The target is a VWA domain-containing protein from Pseudoclavibacter, or possibly one domain of it.

Target sequence: MPRPSLLFGDQLPHLQAFAASSGVVDCRAERPASLTMSARAFVVAIDLRTSSTPQTARRQLKAVLKDAVVEARRYGQFAHFIVVYAADATDRRLDSAAAGLAMRVHASLERELGESVDVVLLDVTGCESPEGLSRRLAAHIQRPAGTASDSALRWRDVEERSIAAAAMSDYF

The starting design is a 73-residue minibinder: SSSSRRERRRLRRRLRRLLPRAKRKWYRRGRGSLDDDDDDDDEAFLRLLRLVSAAVASGDYVRAIAIVLPYLA

Structure prediction before any mutation:
Amino acid sequence: MPRPSLLFGDQLPHLQAFAASSGVVDCRAERPASLTMSARAFVVAIDLRTSSTPQTARRQLKAVLKDAVVEARRYGQFAHFIVVYAADATDRRLDSAAAGLAMRVHASLERELGESVDVVLLDVTGCESPEGLSRRLAAHIQRPAGTASDSALRWRDVEERSIAAAAMSDYF
Amino acid sequence: SSSSRRERRRLRRRLRRLLPRAKRKWYRRGRGSLDDDDDDDDEAFLRLLRLVSAAVASGDYVRAIAIVLPYLA
Repeated sequence: MPRPSLLFGDQLPHLQAFAASSGVVDCRAERPASLTMSARAFVVAIDLRTSSTPQTARRQLKAVLKDAVVEARRYGQFAHFIVVYAADATDRRLDSAAAGLAMRVHASLERELGESVDVVLLDVTGCESPEGLSRRLAAHIQRPAGTASDSALRWRDVEERSIAAAAMSDYF
Repeated sequence: SSSSRRERRRLRRRLRRLLPRAKRKWYRRGRGSLDDDDDDDDEAFLRLLRLVSAAVASGDYVRAIAIVLPYLA
């Protein structure tokens, strides 16, 4: 049986299709009592829509990610660490902070797990297709852990392209 | 220009190998901690990545690699 994807964090409407999809265990409201300590992907939803400033949003994002990295150690060797967050509006400073945090999360997970984990921070502000988002996430999670990378992407970057293709565009 | 396309592909592959190594060196144990509030370190490396992206956008993969190499020393 393939290892599940685990979904933690806030209740974002953008993730309603993903949370209900096959192979996903929704841990946001309550951790299932029978949850195995084995995962293919560790997915964190972060609701920043109520943050009053980009600075507050950045601090909240960092604080949640710090806790998420600690929690992820419980689930052993997973291939993907994915952060899905939504803000009130797109903001260049928050996008830049997300890029820095992606690099830090990747470095922290590599130290903690002893191997590389693909890290994606995906800003879904303005995404109106929970089904589209679910398809992008599912396709990405099925990719093998390969060359480690870290990316911070916006929904517009993956609306018409796979997450992997969008992530490679950041350098090429 | 088949030769030029192959050379560009080769250099792109080399750049893809070098960037993760540069990130790992930049975010070695003390610098890459999530407890660390030094956002200036992140901004410095992001500036490097923007320079690399600009070189790639202009088709200058030799320059892109040259920008990255000092960070692997």

The target's site combines nonpolar surface around Met103 and Val105 with the positive charges of Lys62, Lys66, Arg104 and Arg111. It extends to Asp150 and the aromatic end of the chain, Tyr171 and Phe172. All structures and binding outcomes here are computed, not measured. Each trial makes replacements in the best binder so far, called the parent.

## Trial 1: Lys23, Asp37

Changing lysine 23 to aspartate and aspartate 37 to proline is predicted to be detrimental. In the parent, these residues form salt bridges with target Asp150 and Lys62, respectively. The variant cannot be placed reliably, but both pairings are removed, and Asp23 would plausibly repel target Asp150.

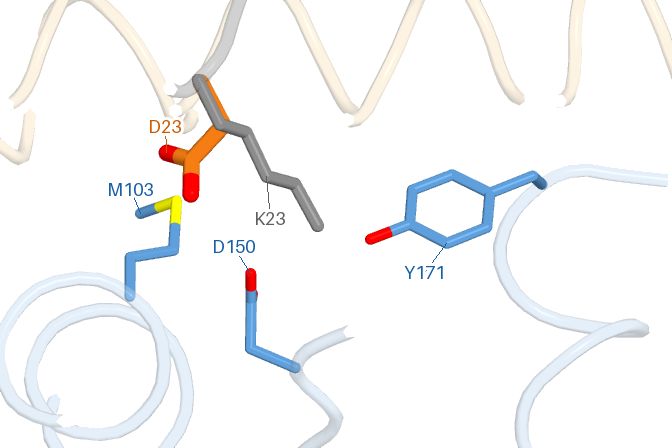
Lysine 23 (old, gray) to aspartate (new, orange), overlaid on the parent's pose, with target Met103, Asp150 and Tyr171 (blue). These views use one predicted model apiece and draw its polar contacts as dashes; the text follows the consensus of the predictions, so the two can differ.

## Trial 2: Pro20, Ala54

With proline 20 to arginine and alanine 54 to serine, predicted binding stays about the same. Pro20 only grazes target Ala148, and Ala54 and both new residues lack lasting contacts, which may explain the indifference. The parent stays.

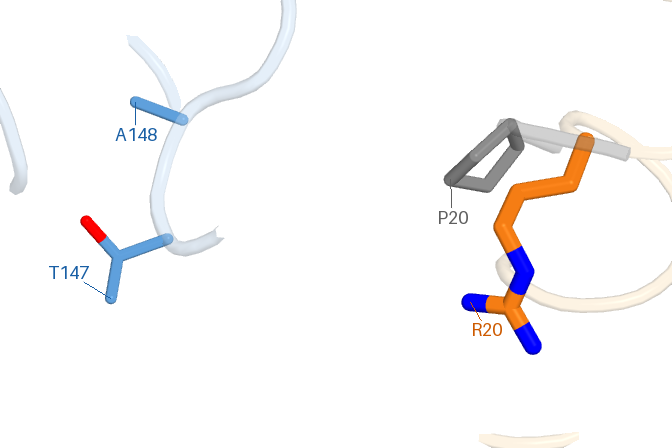
Proline 20 to arginine, with target Thr147 and Ala148.

## Trial 3: Lys23, Arg29, Asp42

Carrying lysine 23 to isoleucine, arginine 29 to aspartate and aspartate 42 to serine, the binder is impaired in modelled binding. No dependable pose emerges. Losing the salt bridges from Lys23 to target Asp150 and from Asp42 to target Arg104 may matter, as may disturbing Arg29's packing against target Arg111.

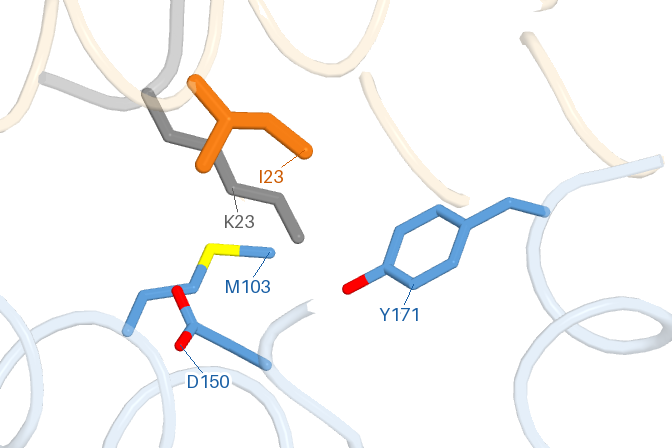
Lysine 23 to isoleucine, with target Met103, Asp150 and Tyr171.

## Trial 4: Leu19, Asp39

Modelling leucine 19 to serine with aspartate 39 to tyrosine suggests poorer binding. Leu19 rests against target Tyr171, while Asp39 skims target Arg58, Lys62 and Arg104. The variant's placement is uncertain, but it may miss both the nonpolar bulk and the complementary charge.

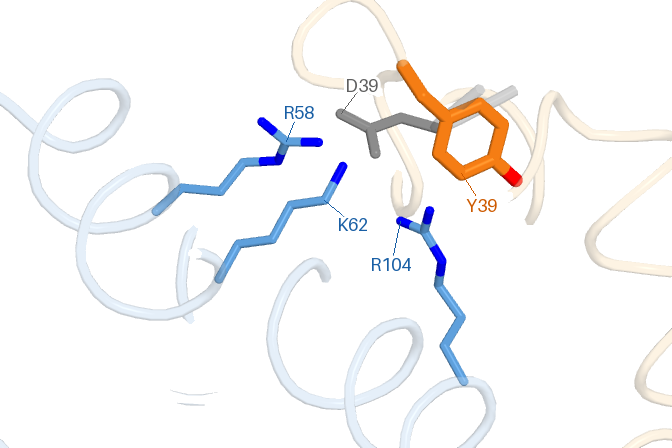
Aspartate 39 to tyrosine, with target Arg58, Lys62 and Arg104.

## Trial 5: Leu15, Tyr27, Asp37

The binder with leucine 15 to methionine, tyrosine 27 to phenylalanine and aspartate 37 to glutamine is expected to bind about as avidly as the parent, which is retained. Met15 still meets target Phe172, and Phe27 still meets target Met103 and Arg104. Gln37 gives up the salt bridge to target Lys62, which seems dispensable in this combination.

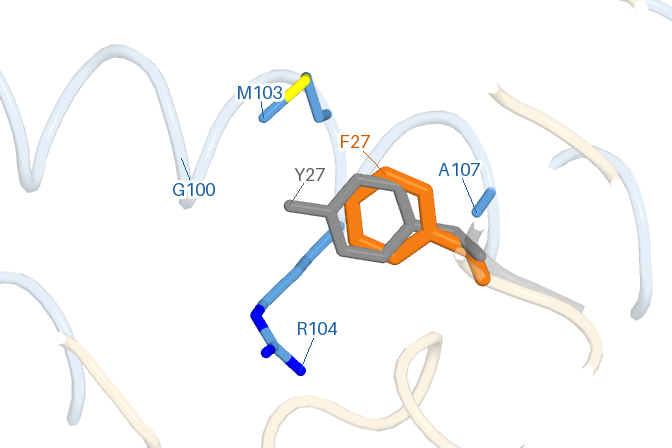
Tyrosine 27 to phenylalanine, with target Met103, Arg104 and Ala107.

## Trial 6: Pro20, Arg28, Ser53

For proline 20 to lysine, arginine 28 to aspartate and serine 53 to lysine, the computed verdict is beneficial, and all three carry forward. Ser53 scarcely reaches target Asp170, whereas the longer Lys53 packs against target Phe172. Lys20 and Asp28 make no stable contact, though removing Arg28 may ease repulsion from target Arg111.

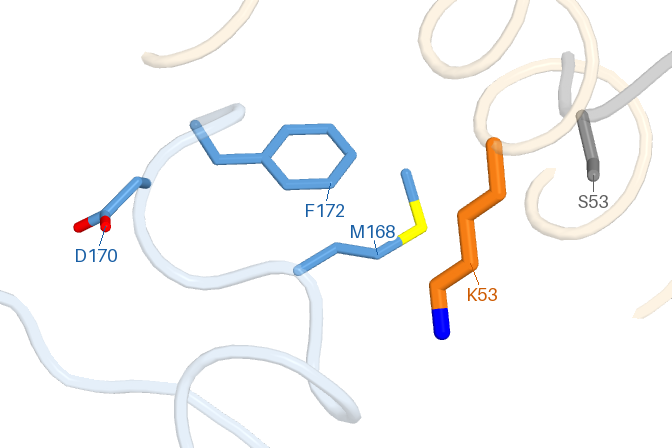
Serine 53 to lysine, with target Met168, Asp170 and Phe172.

## Trial 7: Leu19, Lys23, Leu34

With leucine 19 to tryptophan, lysine 23 to asparagine and leucine 34 to aspartate, predicted binding deteriorates sharply. The parent's Leu34 nestles among target Lys66, Val69, Arg104 and Val105, where burying a carboxylate is probably costly. Leu19's packing on target Phe172 and Lys23's salt bridge are also at stake, but no trustworthy pose shows what happens.

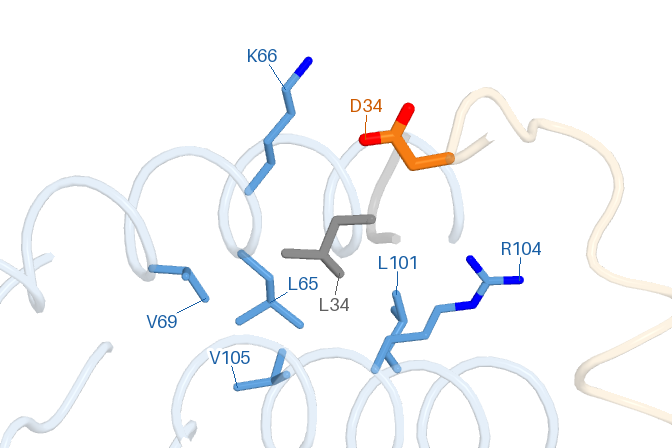
Leucine 34 to aspartate, overlaid on the parent's pose, with target Lys66, Val69, Arg104 and Val105.

## Trial 8: Arg12, Phe45

Carrying arginine 12 to lysine and phenylalanine 45 to methionine, the binder improves in predicted binding and becomes the parent. Lys12 keeps arginine's contact with target Phe172 but not those with Asp170 and Tyr171. Met45, like the ring it replaces, lies against target Met103. Flexible methionine may fit better, but the contacts do not clearly explain the gain.

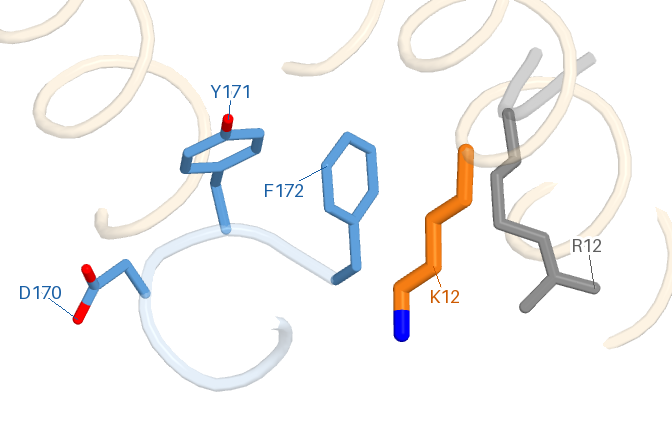
Arginine 12 to lysine, with target Asp170, Tyr171 and Phe172.

## Trial 9: Asp36, Ala44

Modelling aspartate 36 to tryptophan with alanine 44 to arginine suggests better binding, and both are kept. Position 36 trades a backbone hydrogen bond to target Lys62 for packing against Ala97, Gly100 and Leu101, plausibly burying more nonpolar surface. Position 44 stays out of steady contact. The binder also shifts, letting its Lys12 and Arg16 hydrogen-bond to the backbone of target Asp170 and Phe172.

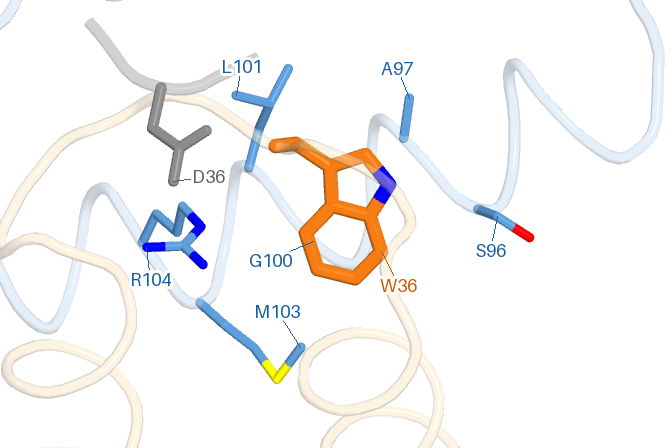
Aspartate 36 to tryptophan, the old binder overlaid on the new pose, with target Ala97, Gly100 and Leu101.

## Trial 10: Tyr27, Gly30, Arg31, Ala66

The binder with tyrosine 27 to phenylalanine, glycine 30 to serine, arginine 31 to glycine and alanine 66 to glycine is expected to bind more avidly, and becomes the parent. The ring at 27 adds target Arg104 and Arg111 to its contacts with Ala107 and Ser108, and Ser30 gains a hydrogen bond to target Arg104. Positions 31 and 66 remain unengaged. Phe27 also appears in the neutral fifth trial, so any benefit from it may depend on context.

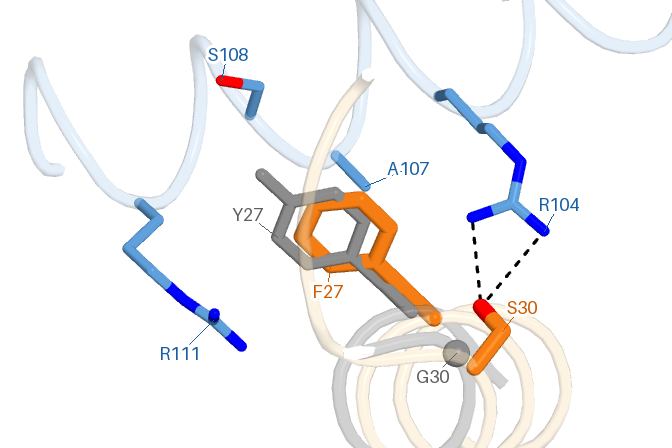
Tyrosine 27 to phenylalanine and glycine 30 to serine, with target Arg104, Ala107, Ser108 and Arg111.

## Trial 11: Phe27, Asp35, Asp39, Val52

Changing phenylalanine 27 to leucine, aspartate 35 to serine, aspartate 39 to alanine and valine 52 to glutamate is predicted to be highly detrimental. The pose is unresolved. Possible causes include losing the ring's broad packing, losing the aspartates' salt bridges to target Lys66 and Arg58, and putting a charge where Val52 meets target Phe172.

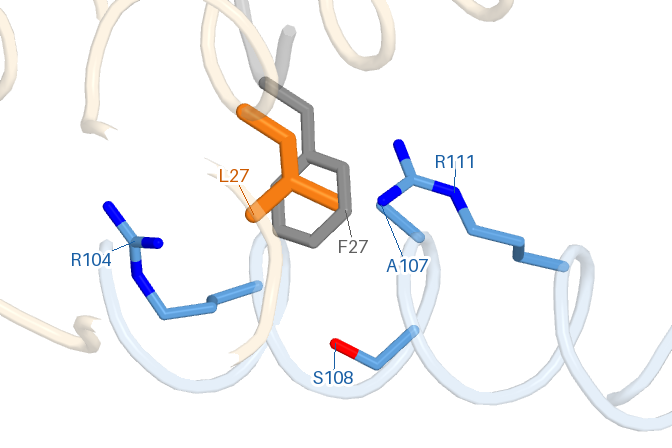
Phenylalanine 27 to leucine, with target Arg104, Ala107, Ser108 and Arg111.

## Trial 12: Arg16, Lys20, Trp26, Asp35

With arginine 16 to histidine, lysine 20 to asparagine, tryptophan 26 to aspartate and aspartate 35 to tyrosine, modelled binding deteriorates greatly. In a shifted pose, His16 lacks arginine's hydrogen bonds to target Thr147 and Phe172, and Asp26 loses tryptophan's packing on target Met103 and Arg104. Positions 20 and 35 forfeit salt bridges to target Glu110 and Lys66. New contacts, including Asn20's hydrogen bond to target Ser149, apparently cannot compensate.

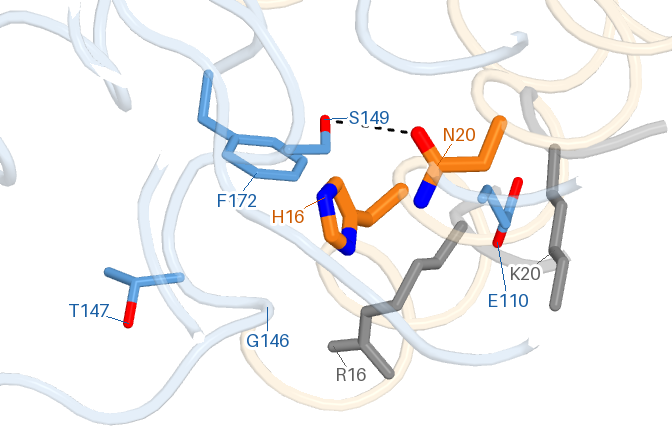
Arginine 16 to histidine and lysine 20 to asparagine, with target Glu110, Thr147, Ser149 and Phe172.

## Trial 13: Lys12, Leu19

Carrying lysine 12 to glutamine and leucine 19 to tyrosine, the binder is impaired in predicted binding. Gln12 preserves contact with target Asp170, Tyr171 and Phe172, but Tyr19 loses leucine's packing on target Phe172 and only brushes other residues. Serine, tryptophan and tyrosine at 19 all appear in poorer variants, suggesting that leucine's size and shape suit this spot.

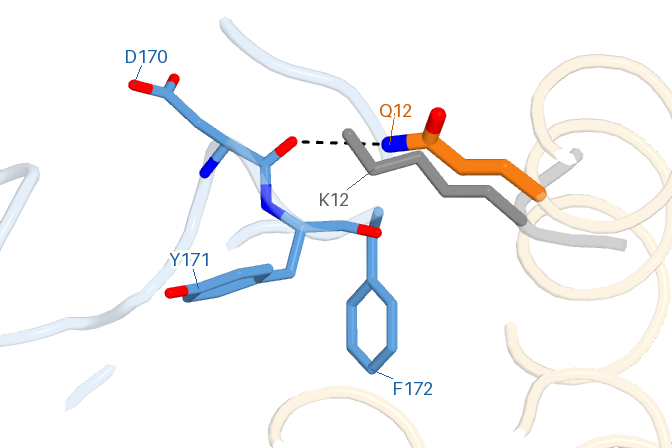
Lysine 12 to glutamine, with target Asp170, Tyr171 and Phe172.

## Trial 14: Arg24, Trp36, Leu51

Modelling arginine 24 to aspartate, tryptophan 36 to proline and leucine 51 to arginine suggests better binding, giving a new parent. Arg24 hardly reaches target Glu110, whereas Asp24 forms a salt bridge with target Arg111, a plausible source of the gain. Pro36 keeps tryptophan's contact with target Arg104 but not Lys62 or Leu101, so a large ring seems unnecessary there. Position 51 has no lasting contact either way.

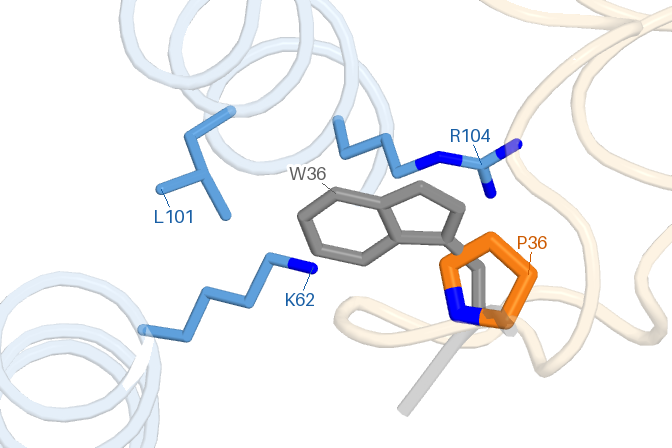
Tryptophan 36 to proline, with target Lys62, Leu101 and Arg104.

## Trial 15: Asp24, Trp26, Leu34, Val56

The binder with aspartate 24 to glutamine, tryptophan 26 to threonine, leucine 34 to aspartate and valine 56 to methionine is expected to bind far less avidly than the parent. The pose moves, and neutral Gln24 loses the salt bridge to target Arg111. The smaller Thr26 leaves target Met103 and Arg104, charged Asp34 leaves the patch at target Val69 and Val105, and Met56 leaves target Phe172. These losses probably add up.

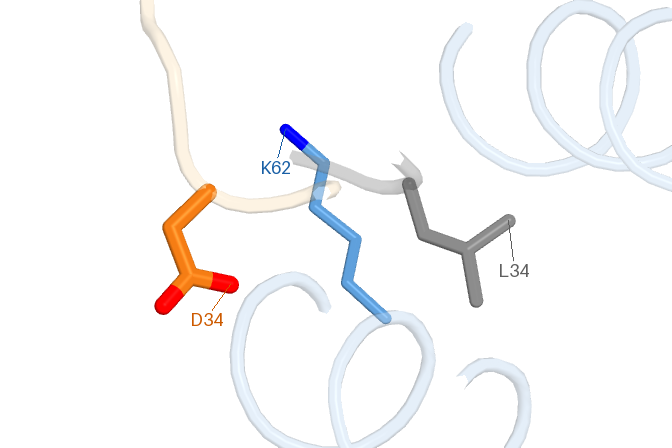
Leucine 34 to aspartate, the old binder overlaid on the new pose, with target Lys62.

## Trial 16: Leu11, Phe27, Lys53

For leucine 11 to aspartate, phenylalanine 27 to tyrosine and lysine 53 to serine, the computed verdict is detrimental. Position 11 has no stable contact before or after, and Tyr27 keeps phenylalanine's partners. Suspicion therefore falls on Ser53, which seems too short to reproduce lysine's packing against target Met168 and Phe172.

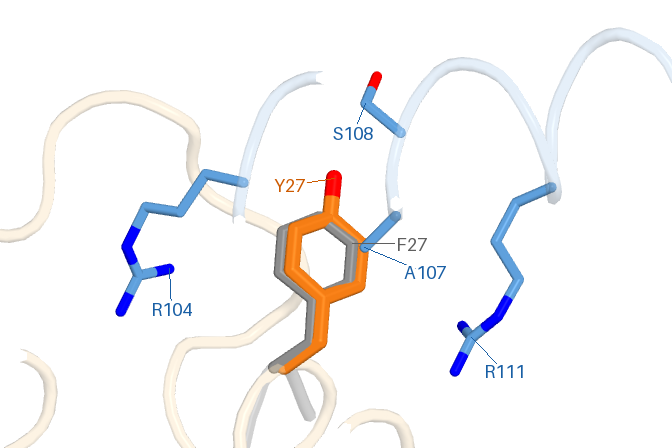
Phenylalanine 27 to tyrosine, with target Arg104, Ala107, Ser108 and Arg111.

## Trial 17: Pro36, Ala57

With proline 36 to aspartate and alanine 57 to aspartate, predicted binding deteriorates severely. Pro36 leans on target Arg104 and Ala57 grazes target Met168 and Tyr171, but neither aspartate holds a contact. Binder Lys12 also lets go of target Asp170 and Tyr171, so a charge at 57 may disturb the fit around the target's tail.

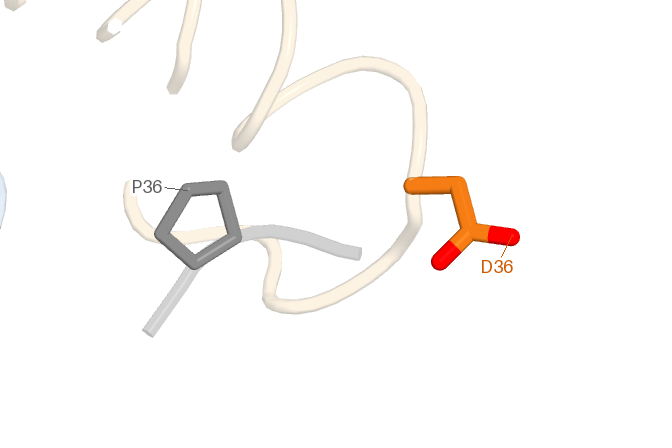
Proline 36 to aspartate, the old binder overlaid on the new pose, with no target residue near enough to draw.

## What the predictions favor

The best design comes from trial 14, accumulates the replacements of trials 6, 8, 9, 10 and 14, and is predicted to bind far better than the start.

Final sequence: SSSSRRERRRLKRRLRRLLKRAKDKWFDRSGGSLDPDDDDDDERMLRLLRRVKAAVASGDYVRAIGIVLPYLA

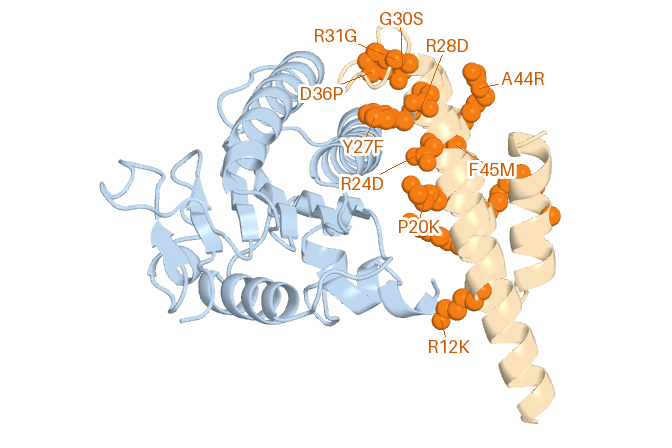
The final complex, with the target pale blue, the binder pale orange and side chains that differ from the start as orange spheres.

No replacement is tested alone, so individual roles are inferences. The predictions favor surrounding target Phe172 with the binder's aliphatic Leu15, Leu19, Val52 and Val56 and the long side chains of Lys12, Arg16 and Lys53. Along the target helix bearing Met103 and Arg104, they favor aromatic rings at binder positions 26 and 27 and nonpolar residues at 45, 46 and 49. In the binder's loop, they favor Leu34 against target Val69 and Val105, and a residue that can pack, such as proline or tryptophan, at 36.

Around this packing, they favor complementary polar groups: binder Lys23 for target Asp150, binder Asp24 and Asp28 for target Arg111, and binder Ser30 and Asp42 for target Arg104. The changes to avoid are those that accompany predicted losses: removing the positive charge at 23, replacing Leu19, shrinking Trp26, Phe27 or Lys53, and placing acidic residues at 34, 36, 52 or 57.